# Nanobody mutations at an acylphosphatase interface

The target was acylphosphatase from Jeotgalibaca.

Target sequence: MKKKMIVVKGRVQGVGFRYVTKQLADELEIKGTVANQDDGSVYIEAQGSDEQMERFITKLKNNPTPFSKVETIDITDSEKLDNFISFKITN

Starting nanobody, numbered sequentially along the chain: EVQLVESGGGLVQPGGSLRLSCAASGFTFGDYGLSWVRQAPGKGLEWVSYISPRGSYTNYADSVKGRFTISRDNSKNTLYLQMNSLRAEDTASYYCARESVTTAGFDVWGQGTLVTVSS

The predicted pose of the binder on its target:
Amino acid sequence: MKKKMIVVKGRVQGVGFRYVTKQLADELEIKGTVANQDDGSVYIEAQGSDEQMERFITKLKNNPTPFSKVETIDITDSEKLDNFISFKITN
Amino acid sequence: EVQLVESGGGLVQPGGSLRLSCAASGFTFGDYGLSWVRQAPGKGLEWVSYISPRGSYTNYADSVKGRFTISRDNSKNTLYLQMNSLRAEDTASYYCARESVTTAGFDVWGQGTLVTVSS
Repeated sequence: MKKKMIVVKGRVQGVGFRYVTKQLADELEIKGTVANQDDGSVYIEAQGSDEQMERFITKLKNNPTPFSKVETIDITDSEKLDNFISFKITN
Repeated sequence: EVQLVESGGGLVQPGGSLRLSCAASGFTFGDYGLSWVRQAPGKGLEWVSYISPRGSYTNYADSVKGRFTISRDNSKNTLYLQMNSLRAEDTASYYCARESVTTAGFDVWGQGTLVTVSS
């Protein structure tokens, strides 16, 4: 189980993106957080199996709300695991 | 109670300008990003623009880029939409809306203000 730090840029704030991110994470048993950033991006920390993580990222890329338009996703792996017990919106 | 109230709509000629306002009450205005969403007669909802809680980030639908400017004044709890170079296809009811974090959409809407662009 690996932690990924994900920065999503595009039309991703104010369009329901954080809520749908949480729903997808809960469906795929991904734990972590999602937050809006001051620069208009959405920051996600996510932990789950490699298979679940691949599905999670794929669904996020495919514009998961009617008004979202994902332009870039930047992913950084972390060897440090956190004690996430759920997936939460933090900002 | 949480409220958003739009104003400033009306009849305007093509090429004209109009400024919409949205007065907010009942919540900490500066903690929320806000959107303008419009609905043309007989059509579905179209997202128009978004502004972040402190105003440092704005975004626009392609159909209005370069013509519309979103802004906010957090000291007055007010959101604005400056609409320039108006076209007939901009005719719609315009709503300000607060993004929900508990549903897939918006959890607070105003009543809307009608903009009619017609010669």

All structures and outcomes were computed rather than measured, with each effect judged by comparing predicted interfaces.

## CDR3 and the target helix

The first design, E99->T + T102->F, came out far behind the starting nanobody in the prediction. Binder E99 had hydrogen-bonded to the backbone of target G14, V15 and G16 and formed a salt bridge with target R18, while binder T102 only grazed target Y19. The mutant could not be placed reliably. Losing a carboxylate suited to both backbone amides and arginine was a plausible cause, though the mutations were not separated.

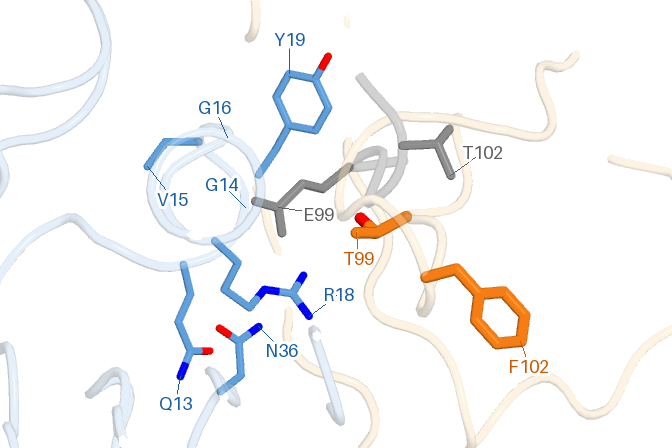
E99->T + T102->F near target G14, V15, G16, R18 and Y19, with old side chains gray, new ones orange and target residues blue. These views use one predicted model apiece and draw its polar contacts as dashes; a bond that most other predictions lack is treated as absent in the text.

T102->R finished about level with the start and was not kept. Arginine brushed target Y19 just as threonine had, suggesting that this side chain contributed little.

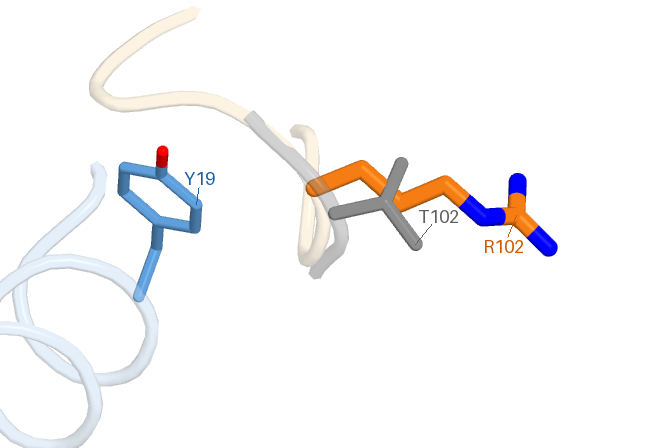
T102->R beside target Y19.

## CDR2 and the D38–G40 loop

With S56->L + Y57->H, the prediction fell behind the start. Leucine made fuller contact with target D38 than serine had, but histidine touched only target G40, where tyrosine had covered D39 too. The smaller ring may have covered the loop less well, or a hydrocarbon may have been a poor neighbor for aspartate.

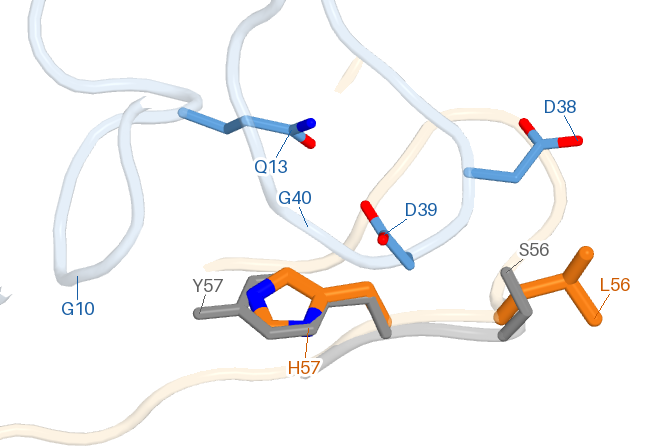
S56->L + Y57->H with target D38, D39 and G40.

## CDR3 and CDR1 around G14 and Y19

V101->L + F106->W came out ahead and became the current lead. Binder V101 had rested against target I89, whereas leucine made only light contact with target R18, Y19 and I89. At binder position 106, phenylalanine had grazed target G14; tryptophan hydrogen-bonded to that backbone and lay against target F67. Its larger ring and NH donor offered the likelier explanation, although both mutations were carried forward together.

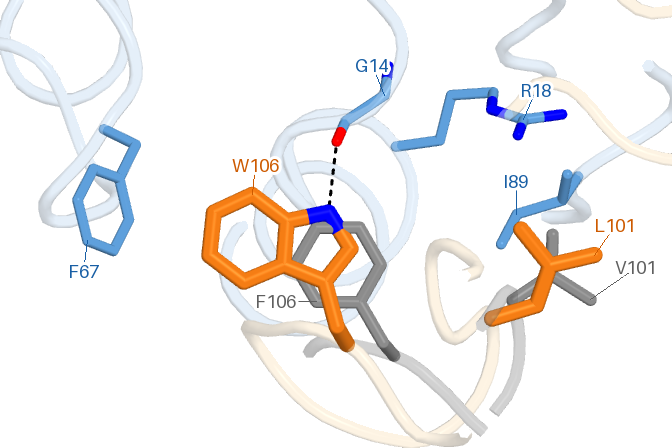
V101->L + F106->W among target G14, R18, F67 and I89.

L34->I + A104->P moved ahead again in the prediction, and both mutations joined the current lead. Binder position 34 had no consistent target contact with either residue, and proline sat against target Y19 as alanine had. Binder S35 picked up a hydrogen bond to the target G14 backbone, while binder E99 lost its bond to target V15. Proline may have stiffened CDR3, but the contacts did not settle which mutation helped.

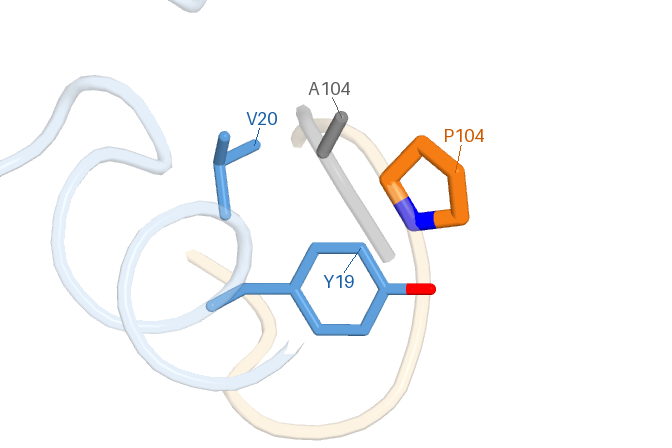
A104->P beside target Y19 and V20.

## CDR2 and CDR3 on either side of the Q13–G16 loop

Y50->F ran about even with the current lead and was not adopted. Phenylalanine kept tyrosine's contact with target Q13 and G14 but lost the hydrogen bond to Q13, while binder E99 gained one to the target F17 backbone. The ring appeared to matter more than its hydroxyl.

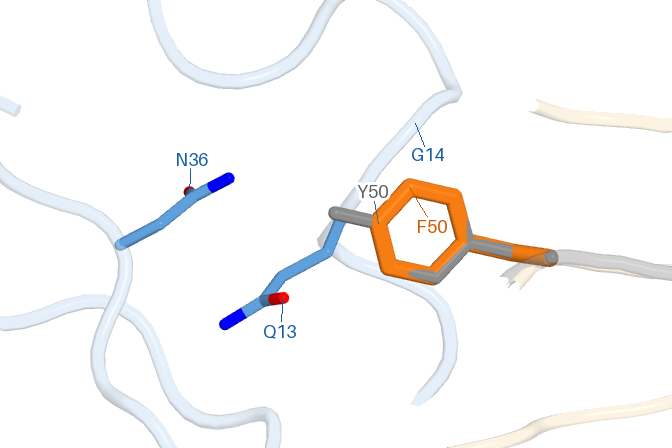
Y50->F with target Q13, G14 and N36.

The prediction put Y50->D + S56->V far behind, with no dependable binding position. In the current lead, binder Y50 covered target Q13 and G14, and binder S56 hydrogen-bonded to the target D38 backbone. Aspartate removed the ring and valine removed the serine hydroxyl, so either could have contributed.

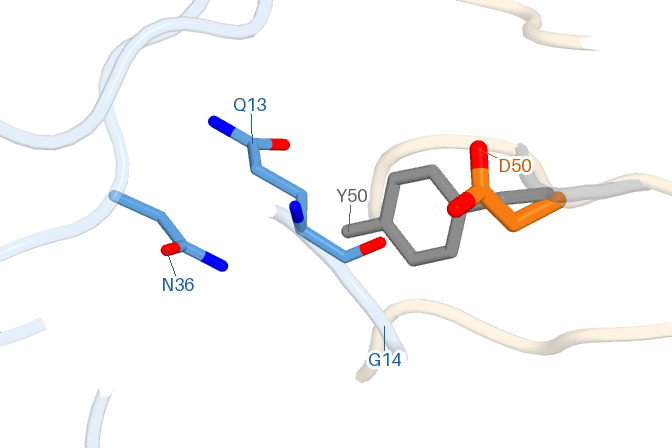
Y50->D near target Q13, G14 and N36, with the variant laid onto the earlier design's pose.

S56->A + L101->Y also landed far behind the current lead. Alanine gave up the hydrogen bond to target D38. Binder L101 by now sat firmly against target R18 and I89, but tyrosine only skimmed those residues and target Y19. A missing hydroxyl at 56 and a poorly fitting ring at 101 were both possible causes.

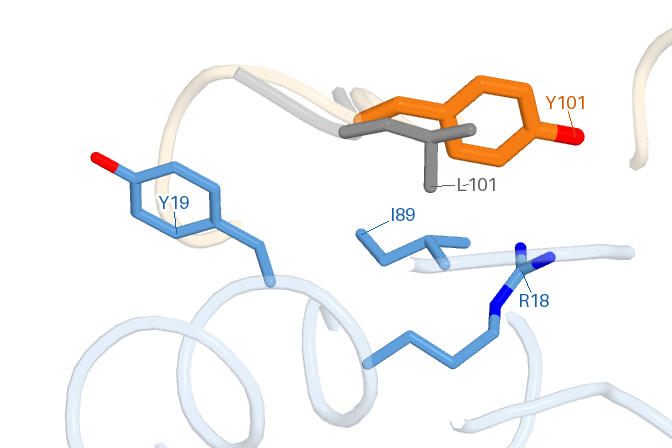
L101->Y near target R18, Y19 and I89.

Y57->H + P104->W came out far behind, and its placement on the target was uncertain. The mutations replaced the tyrosine covering target D39 and G40 and the proline against target Y19. Histidine had already appeared in a design that fell behind, and tryptophan may have added too much bulk beside the helix.

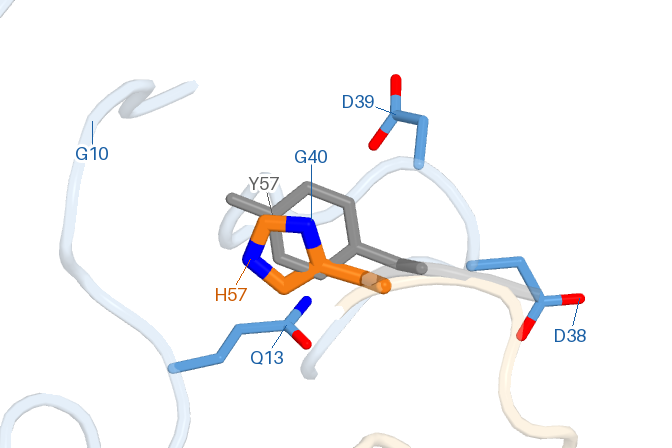
Y57->H with target D38, D39 and G40.

For Y50->H + L101->K, the predicted result was far behind the current lead, again without a trustworthy complex. Histidine offered a smaller, more polar ring to target Q13 and G14. Lysine brought a positive charge to where leucine had met target R18 and I89, so repulsion from the arginine was one possible factor.

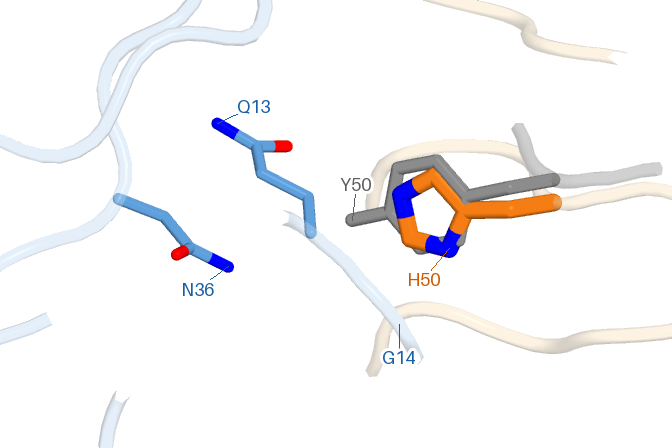
Y50->H beside target Q13, G14 and N36.

S100->T + P104->E trailed the current lead by a wide margin. Binder S100 had brushed target Y19 and binder P104 had rested against it, but neither replacement held a consistent target contact. Binder E99 also lost its hydrogen bond to the target G16 backbone, suggesting that the disturbance spread along CDR3.

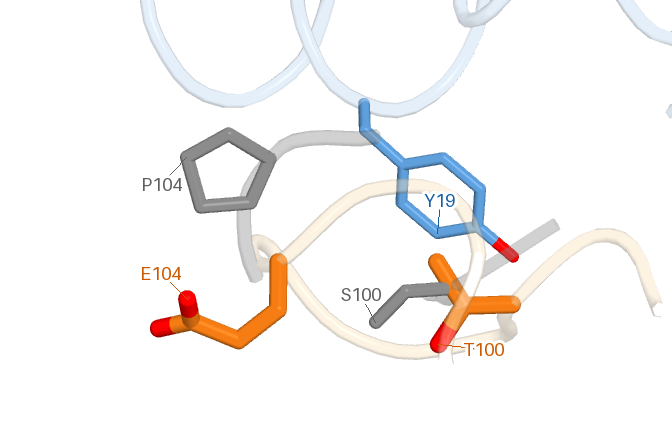
S100->T + P104->E near target Y19, with the old binder laid onto the new pose.

On its own, L101->F came out behind. Phenylalanine kept contact with target R18 but lost target I89, and binder W47 lost contact with target V15. New hydrogen bonds, from binder E99 to the target V15 backbone and from the binder T102 backbone to target Y19, did not compensate. As with tyrosine, a flat ring seemed to fit here less well than branched leucine.

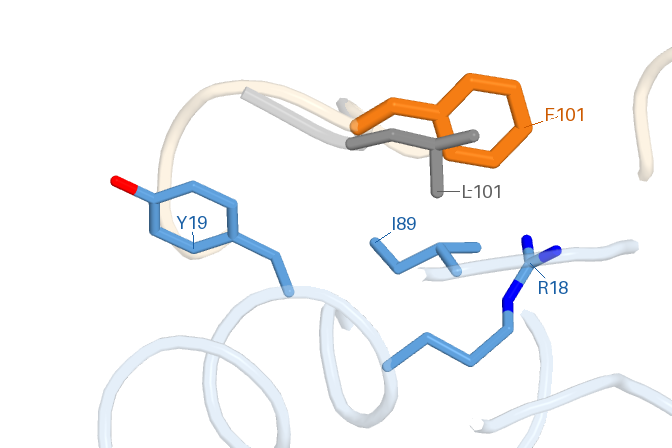
L101->F among target R18, Y19 and I89.

Y50->T + P104->V dropped far behind in the prediction and yielded no reliable arrangement on the target. Threonine probably could not cover target Q13 and G14 as an aromatic ring did, and valine lacked proline's backbone constraint beside target Y19. Their separate effects remained unknown.

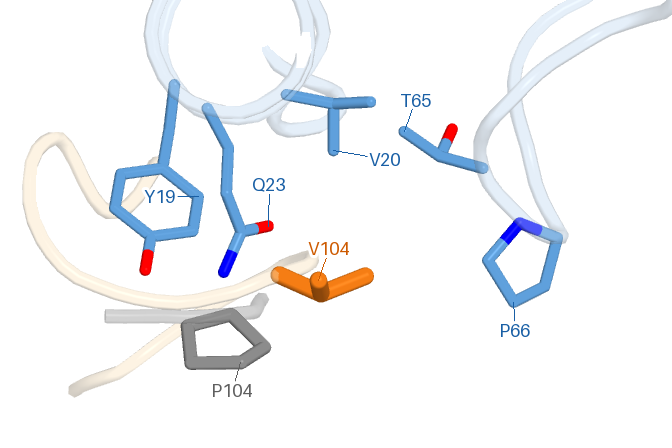
P104->V near target Y19, V20, Q23 and P66.

## CDR3 and CDR1 at the G14 backbone

E99->D + T102->I finished behind the current lead. Aspartate kept the salt bridge with target R18 and contact with target G14, but lost glutamate's hydrogen bonds to the target G14 and G16 backbone. Isoleucine, like threonine, only grazed target Y19. Binder S35, W47 and L101 also lost their contacts with target G14, V15 and I89, respectively. Since arginine had been tolerated at 102, the shorter reach of aspartate was the likelier cause: the charge alone seemed insufficient.

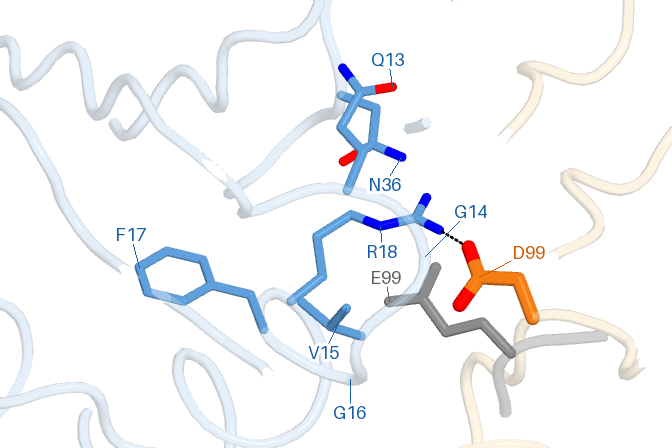
E99->D with target G14, V15, G16, F17 and R18.

The single mutation W106->V came out far behind. Valine retained only a faint contact with target G14, losing tryptophan's backbone hydrogen bond and its contact with target F67. Binder S35, W47 and L101 again lost their hold on target G14, V15 and I89, although the binder T102 backbone gained a hydrogen bond to target Y19. The large ring apparently supported neighboring contacts as well as making its own.

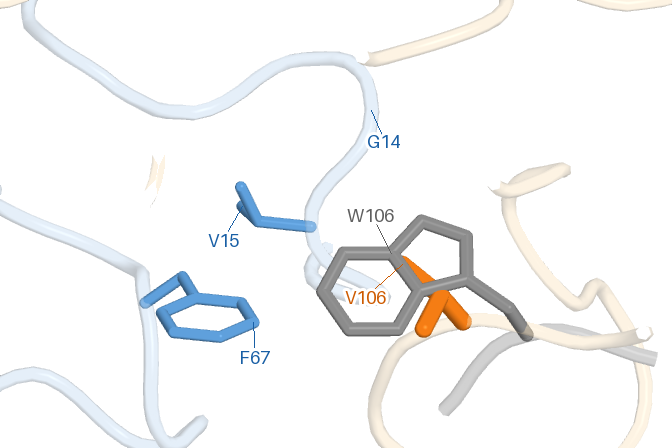
W106->V with target G14, V15 and F67.

S35->T came out ahead in the prediction and was carried forward. Threonine kept serine's hydrogen bond to the target G14 backbone. Binder E99 gained a bond to the target F17 backbone, while binder W47 lost contact with target V15. The added methyl may have steadied the hydroxyl, but the contacts alone did not explain the gain, since the same F17 bond had appeared with Y50->F without a benefit.

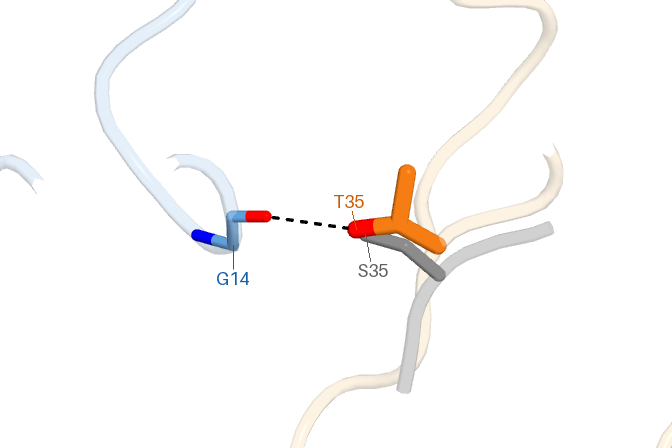
S35->T beside target G14.

## What the predictions favor

The best design carried L34->I + S35->T + V101->L + A104->P + F106->W. It came out far ahead of the start, with a confidently predicted interface.

Final sequence: EVQLVESGGGLVQPGGSLRLSCAASGFTFGDYGITWVRQAPGKGLEWVSYISPRGSYTNYADSVKGRFTISRDNSKNTLYLQMNSLRAEDTASYYCARESLTTPGWDVWGQGTLVTVSS

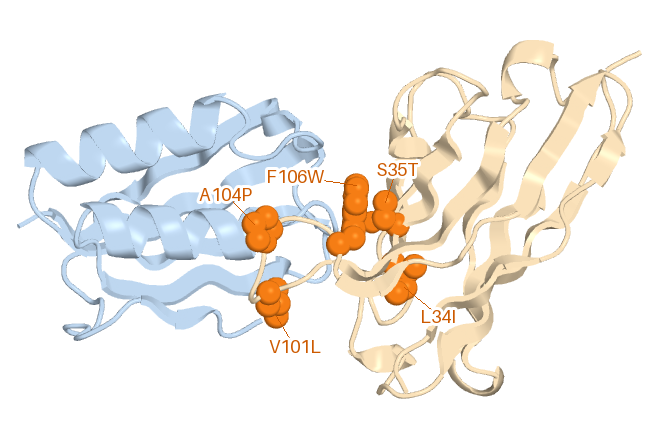
The whole final complex, with the target pale blue, the binder pale orange and side chains that differ from the start as orange spheres.

The predictions favored a binder that engaged the exposed backbone from target G14 to F17. That meant glutamate at binder position 99, long enough to reach the backbone while pairing with target R18, and threonine at 35 and tryptophan at 106, both hydrogen-bonding to target G14. Binder W106 also met target F67, alongside framework residues L45 and W47.

Around this center, the favored binder had tyrosine or phenylalanine at 50 over target Q13 and G14, leucine at 101 against target R18 and I89, and compact proline at 104 against target Y19. Binder R54, S56 and Y57 held the target D38–G40 loop through a salt bridge, a backbone hydrogen bond and ring contact. Binder position 102 tolerated arginine without gain.

The clearest things to avoid, each tested alone, were valine at binder position 106 and phenylalanine at 101. Paired mutations also argued, less directly, against shortening binder E99, placing small or more polar residues at 50, replacing S56 or Y57, putting tyrosine or lysine at 101, and exchanging P104 for a bulkier or charged residue.